Nanobody variants against a DUF488 domain-containing protein

The target was a DUF488 domain-containing protein from Chloroflexales.

Target sequence: MAGERLPRGTTMIWTIYTIGYAGWASAALRDHVLALGAALVDVRIAPTSKSPQWRKEALAALMGAAYRHLPTLGNRNAFTGGPVALNDPERALPPIAALLECGPVVLLCGCADPQRCHRSVAAAFLAERLGAEVEHILAPERTNRPSEQLRLPGWE

Starting nanobody: QVQLVESGGGLVQAGGSLRLSCAASGFTSSTLTIAWFRRAPGKEREFVAAIRGFRGNANYTDSVKGRFTISRDHAKNTVSLQMNSLRPEDTAVYYCATYSRSSGRLYWGQGTRVTVSA

Every structure and every effect on binding described here was predicted by computation, and none was measured.

The first mutant, with asparagine in place of the binder's Thr33 in CDR1, was a far poorer predicted binder than the starting design, which remained the baseline. Threonine had rested against target Leu36, whereas the mutant could not be placed reliably on the target. The more polar amide may have been a poor partner for leucine.

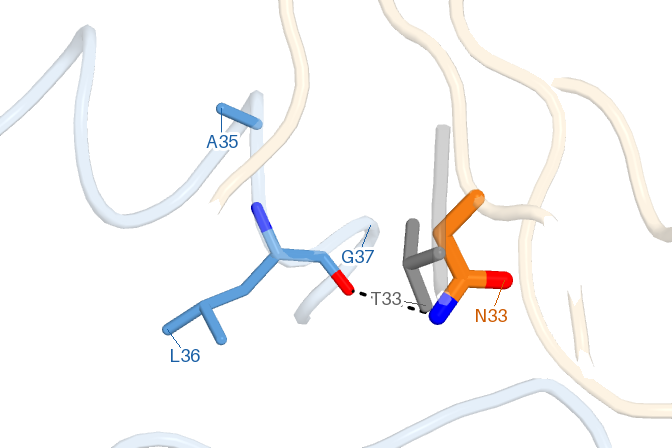
Asparagine in place of binder Thr33 near target Ala35, Leu36 and Gly37, with the old side chain gray, the new one orange and the target residues blue. These views use one predicted model apiece and draw its polar contacts as dashes; the text counts only contacts that most of the models share.

Isoleucine in place of Leu106, in CDR3, was computed to be unfavorable and was dropped. Leucine had lain against Asp31, His32 and Ala35 on a target helix, and its isomer gave no dependable pose. With size and hydrophobicity nearly unchanged, the position of the branch probably mattered.

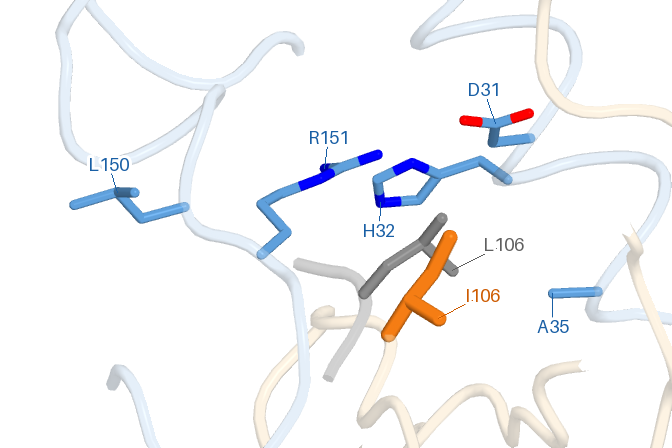
Isoleucine in place of binder Leu106, beside target Asp31, His32 and Ala35.

Isoleucine in place of the binder's Thr33 was computed to be strongly unfavorable. A hydrophobic side chain might have seemed a natural match for target Leu36, but the complex became uncertain. Together with the asparagine result, this suggested that the site suited threonine's particular combination of small size, methyl and hydroxyl.

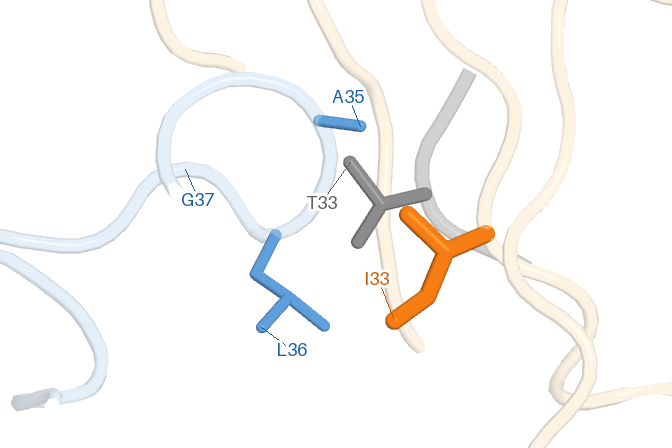
Isoleucine in place of binder Thr33, near target Ala35, Leu36 and Gly37.

Tyrosine in place of Arg55, in CDR2, made a much poorer predicted binder, with no trustworthy pose. Arginine had only grazed target Met12 and Glu101, so its contacts did not explain the size of the loss.

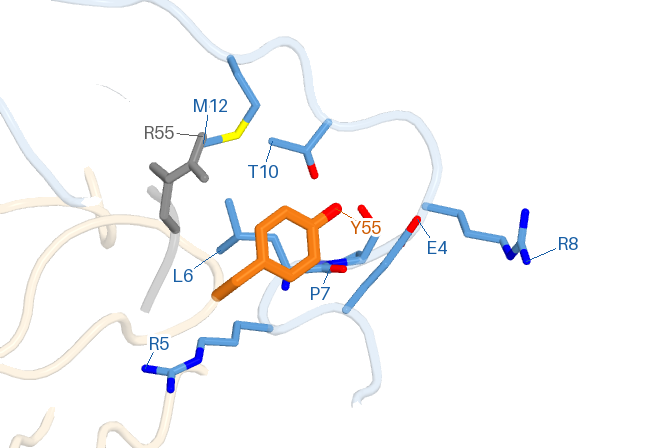
Tyrosine in place of binder Arg55, overlaid on the baseline pose near target Arg5, Leu6 and Met12.

A double mutant in CDR3 carried tryptophan in place of Tyr99 and threonine in place of Tyr107, and the pair was computed to be highly unfavorable. Tyr99 had nestled against target His32, Leu36 and Ile137, while Tyr107 had made no lasting contact. The mutant's placement was unresolved. Position 99 was the likelier cause, but this mutant could not separate the two.

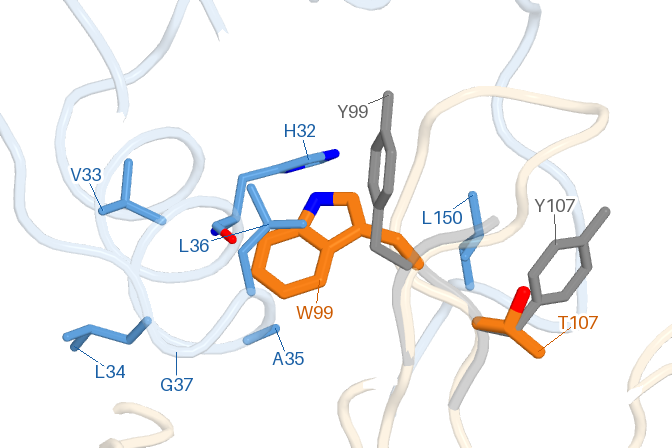
Tryptophan in place of binder Tyr99 and threonine in place of Tyr107, overlaid on the baseline pose with target His32 through Gly37.

With glycine in place of its own Ala35, in CDR1, the nanobody was a far poorer predicted binder. That alanine had touched the target's Ala35, which happens to share its number, and no convincing complex formed without it. Losing the methyl group may have left a gap or loosened the binder's backbone.

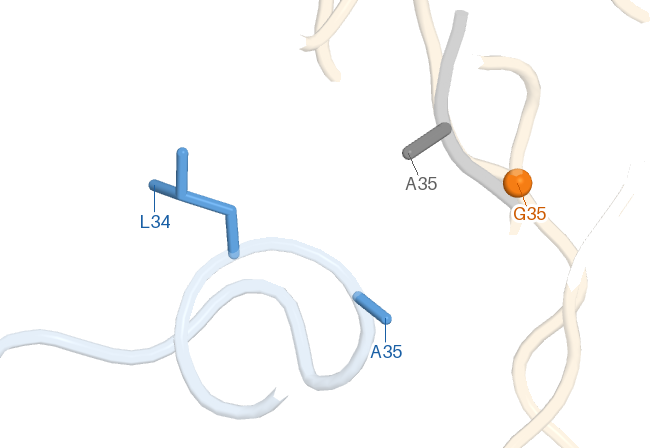
Glycine in place of binder Ala35, opposite target Leu34 and Ala35.

Aspartate in place of Asn57, in CDR2, was computed to be very unfavorable. Asparagine had only brushed target Cys102, too little to explain why the pose became unreliable. Repulsion between the new negative charge and nearby target Glu101 was one possibility.

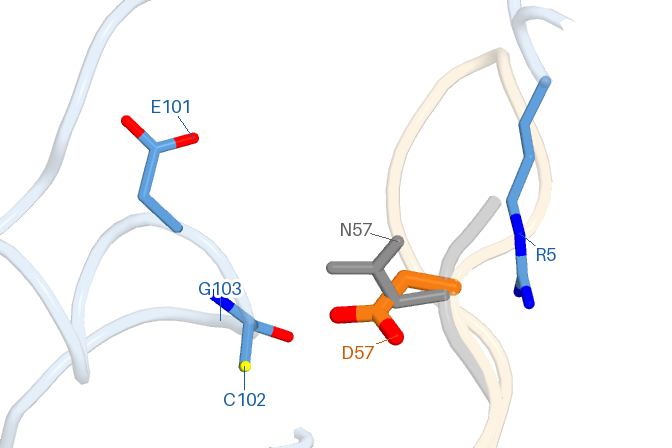
Aspartate in place of binder Asn57, overlaid on the baseline pose near target Glu101, Cys102 and Gly103.

Methionine in place of the binder's Ala35 gave a poorer predicted binder, though the loss was smaller than with glycine. The contact with target Ala35 gave way to an uncertain arrangement. Since both shrinking and lengthening the side chain hurt, the space seemed to fit about one methyl group.

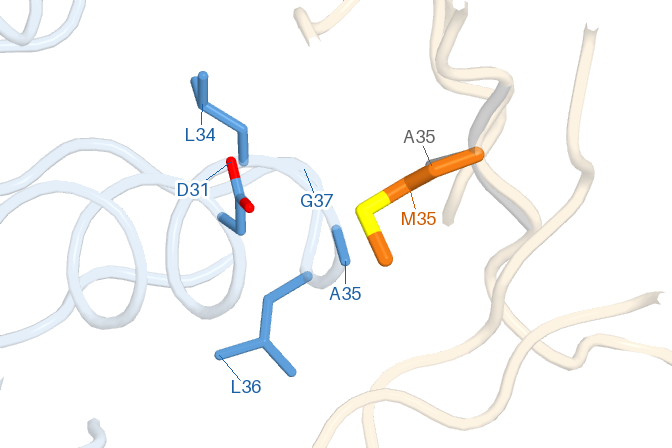
Methionine in place of binder Ala35, overlaid on the baseline pose near target Asp31, Leu34 and Ala35.

Phenylalanine in place of the binder's Leu106 was computed to be strongly unfavorable. Leucine's fit against target Asp31, His32 and Ala35 had no reliable counterpart in the mutant. The rigid ring presumably matched the helix surface even less well than isoleucine had. The starting design was still the baseline.

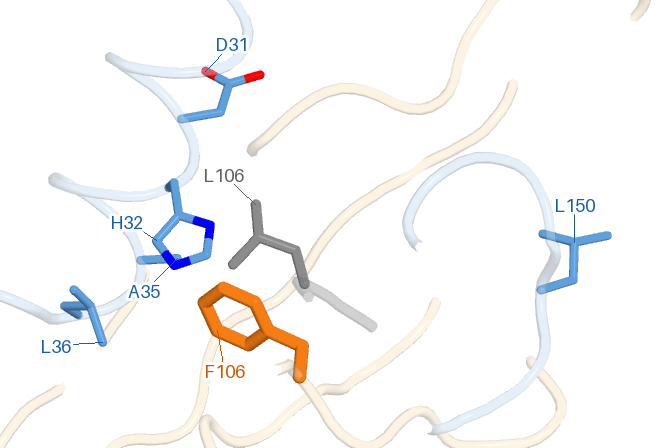
Phenylalanine in place of binder Leu106, beside target Asp31, His32, Ala35 and Leu36.

Methionine in place of Phe54, in CDR2, gave a better predicted binder and was carried into the new baseline. Phenylalanine had lightly touched target Met12. Methionine lightly touched both Thr11 and Met12, and the nanobody shifted on the target. Such faint contacts hardly explained the gain, although a flexible side chain may have let the loop settle more comfortably.

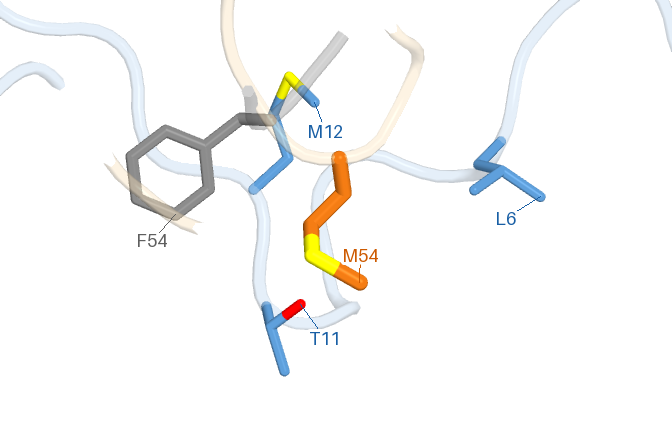
Methionine in place of binder Phe54, near target Leu6, Thr11 and Met12.

Tryptophan in place of the binder's Tyr99, this time alone, was computed to be highly unfavorable. In the shifted baseline, tyrosine lay among target Tyr17, His32, Leu36 and Ile137 and formed a hydrogen bond to Glu135. Tryptophan, bulkier and without the hydroxyl, yielded no credible pose. This mutation could therefore have been enough to spoil the earlier double mutant.

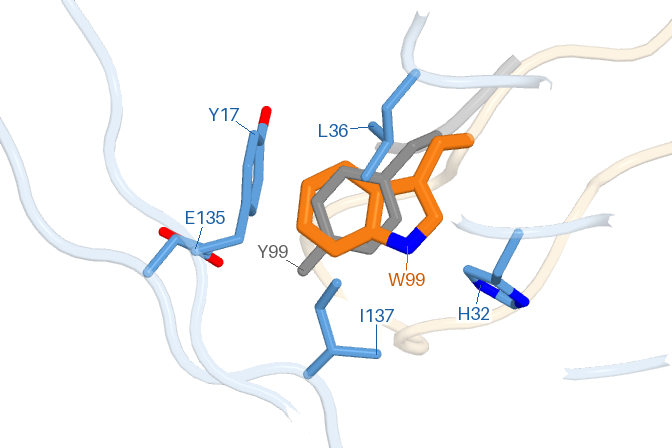
Tryptophan in place of binder Tyr99, among target Tyr17, His32, Leu36, Glu135 and Ile137.

Glutamate in place of the binder's Arg55, together with lysine in place of its Tyr99, produced a much poorer predicted binder. Arg55 had leaned on target Arg5, and Tyr99 had filled its site by target Leu36 and Glu135. The new charges looked complementary to those neighbors, yet the mutant could not be positioned with confidence. Either mutation, or both, could have been responsible.

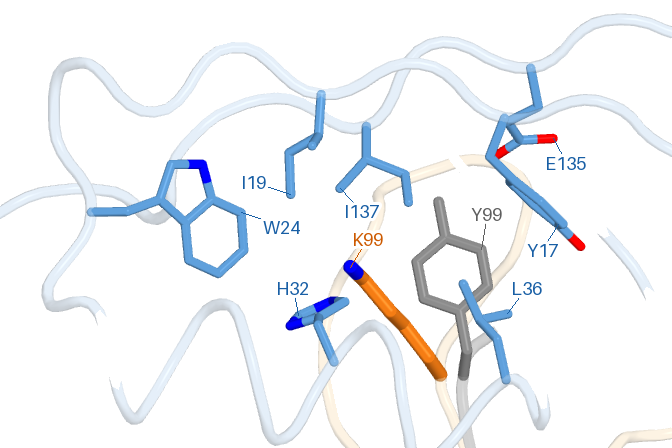
Lysine in place of binder Tyr99, overlaid on the baseline pose among target Tyr17, His32, Leu36, Glu135 and Ile137.

Asparagine in place of the binder's Thr33, now on the Met54 baseline, was again computed to be very unfavorable. Here threonine both touched target Leu36 and hydrogen-bonded to its backbone. Asparagine can also donate hydrogen bonds, but the doubtful pose suggested that its shape was no substitute.

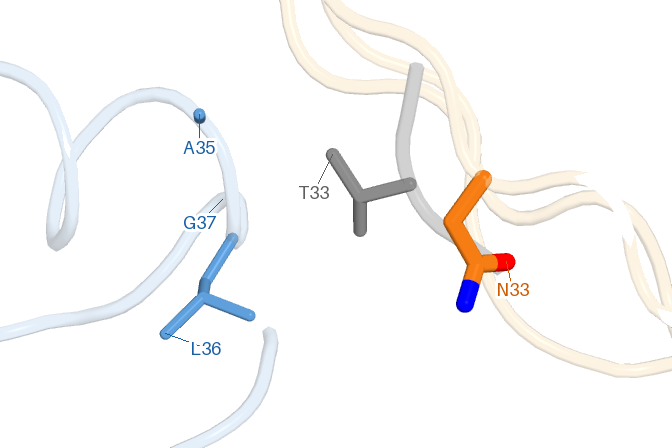
Asparagine in place of binder Thr33, beside target Ala35, Leu36 and Gly37.

Asparagine in place of Arg52 in CDR2, combined with lysine in place of Arg101 in CDR3, made a far better predicted binder, and both mutations entered the baseline. Arg52 had pressed against the target loop of Cys102, Gly103 and Pro104, with a hydrogen bond to the Cys102 backbone, whereas asparagine only skimmed that loop. Arg101 had formed salt bridges with target Glu133 and Glu135, whereas lysine simply lay against Glu135.

The new contacts appeared elsewhere as the pose moved. Binder Arg55 gained a hydrogen bond to the backbone of target Glu101 and settled against Cys102, while binder Asn57 hydrogen-bonded to the Cys102 backbone. The pair seemed to let the rest of CDR2 engage the loop, though this mutant alone could not assign the credit.

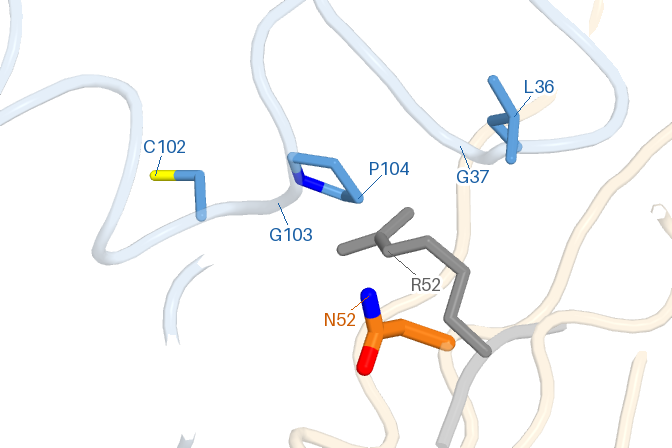
Asparagine in place of binder Arg52, near target Cys102, Gly103 and Pro104.

Valine in place of Ala50, in CDR2, was computed to be favorable and was kept. Alanine had scarcely reached target Leu34, while valine sat against Gly37, just past the helix. Glycine has no side chain, which plausibly left room for the added bulk. The pose shifted again, bringing framework Arg45 against target Pro153 and costing binder Thr33 its hydrogen bond to the target's Leu36 backbone.

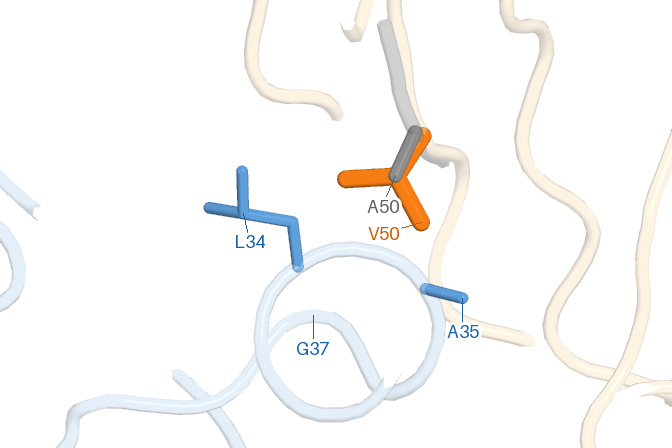
Valine in place of binder Ala50, near target Leu34, Ala35 and Gly37.

Phenylalanine in place of Asn59, in CDR2, was computed to be about neutral, so the baseline stood. Asparagine had made no persistent contact, and the ring only grazed target Gly37 and Cys102, while binder Arg45 lost touch with target Pro153. The position seemed too peripheral to reward extra bulk.

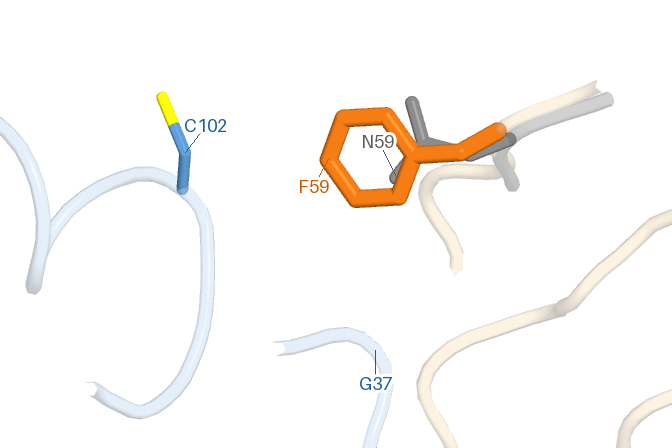
Phenylalanine in place of binder Asn59, near target Gly37 and Cys102.

Arginine in place of the binder's Lys101, a reversion, left predicted binding essentially unchanged, and lysine stayed. The salt bridges with target Glu133 and Glu135 returned, but binder Arg45 and Arg105 lost their contacts with target Pro153 and Pro140, respectively. The bridges thus brought no net benefit. This pointed to Asn52 as the main source of the earlier large gain, although the comparison was made with Val50 present.

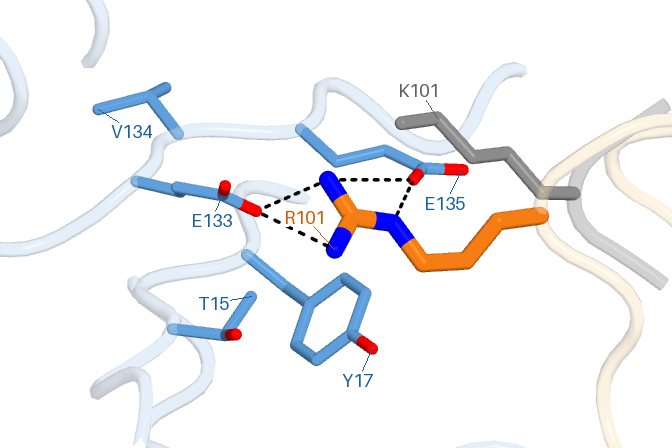
Arginine in place of binder Lys101, near target Tyr17, Glu133 and Glu135.

Tyrosine in place of the binder's Ala35, along with tyrosine in place of its Arg55, gave a far poorer predicted binder and was discarded. The alanine had faced target Ala35. Arg55 by now lay along target Met12, Glu101, Cys102 and Gly103, hydrogen-bonding to the backbone of Leu100 and Glu101. No reliable pose emerged for the mutant. Crowding at the helix and loss of the loop bonds were both plausible causes, and they could not be separated.

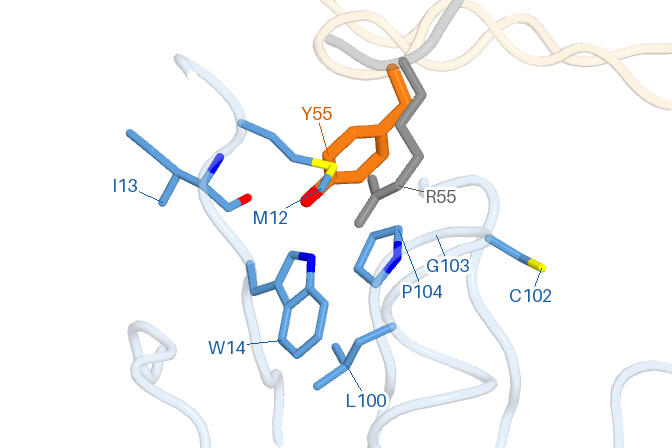
Tyrosine in place of binder Arg55, overlaid on the baseline pose near target Met12, Leu100, Cys102 and Gly103.

The best design carried valine in place of Ala50, asparagine in place of Arg52, methionine in place of Phe54 and lysine in place of Arg101. It was a far better predicted binder than the start, and its interface was modelled with confidence.

Final nanobody: QVQLVESGGGLVQAGGSLRLSCAASGFTSSTLTIAWFRRAPGKEREFVAVINGMRGNANYTDSVKGRFTISRDHAKNTVSLQMNSLRPEDTAVYYCATYSKSSGRLYWGQGTRVTVSA

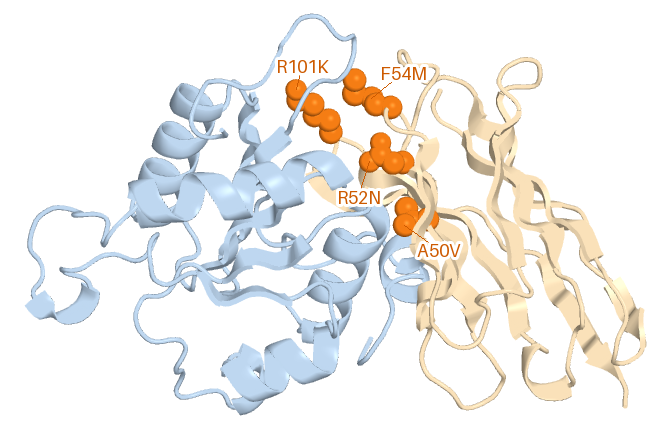
The whole final complex, with the target pale blue, the binder pale orange and the side chains that differ from the start as orange spheres.

The predictions favored a close fit to the target helix from Asp31 to Leu36. On the binder, this meant threonine at 33, alanine at 35, leucine at 106 and a tyrosine at 99 that also reached target Glu135 and Ile137. Valine at binder position 50 extended that surface to target Gly37. Framework Phe37 and Phe47 also lined the helix, and framework Arg45 and Trp108 met target Pro153, though none of these was varied.

At the target's Leu100 to Pro104 stretch, the predictions favored backbone hydrogen bonds from binder Arg55 and Asn57, with the shorter asparagine at 52 and a flexible methionine at 54 beside target Met12 and Ile13. Binder position 101 accepted lysine or arginine, and 59 accepted asparagine or phenylalanine. The changes they disfavored were resizing the binder's Ala35, reshaping its Thr33 or Leu106, enlarging Tyr99 to tryptophan, exchanging Arg55 for tyrosine and placing a negative charge at 57.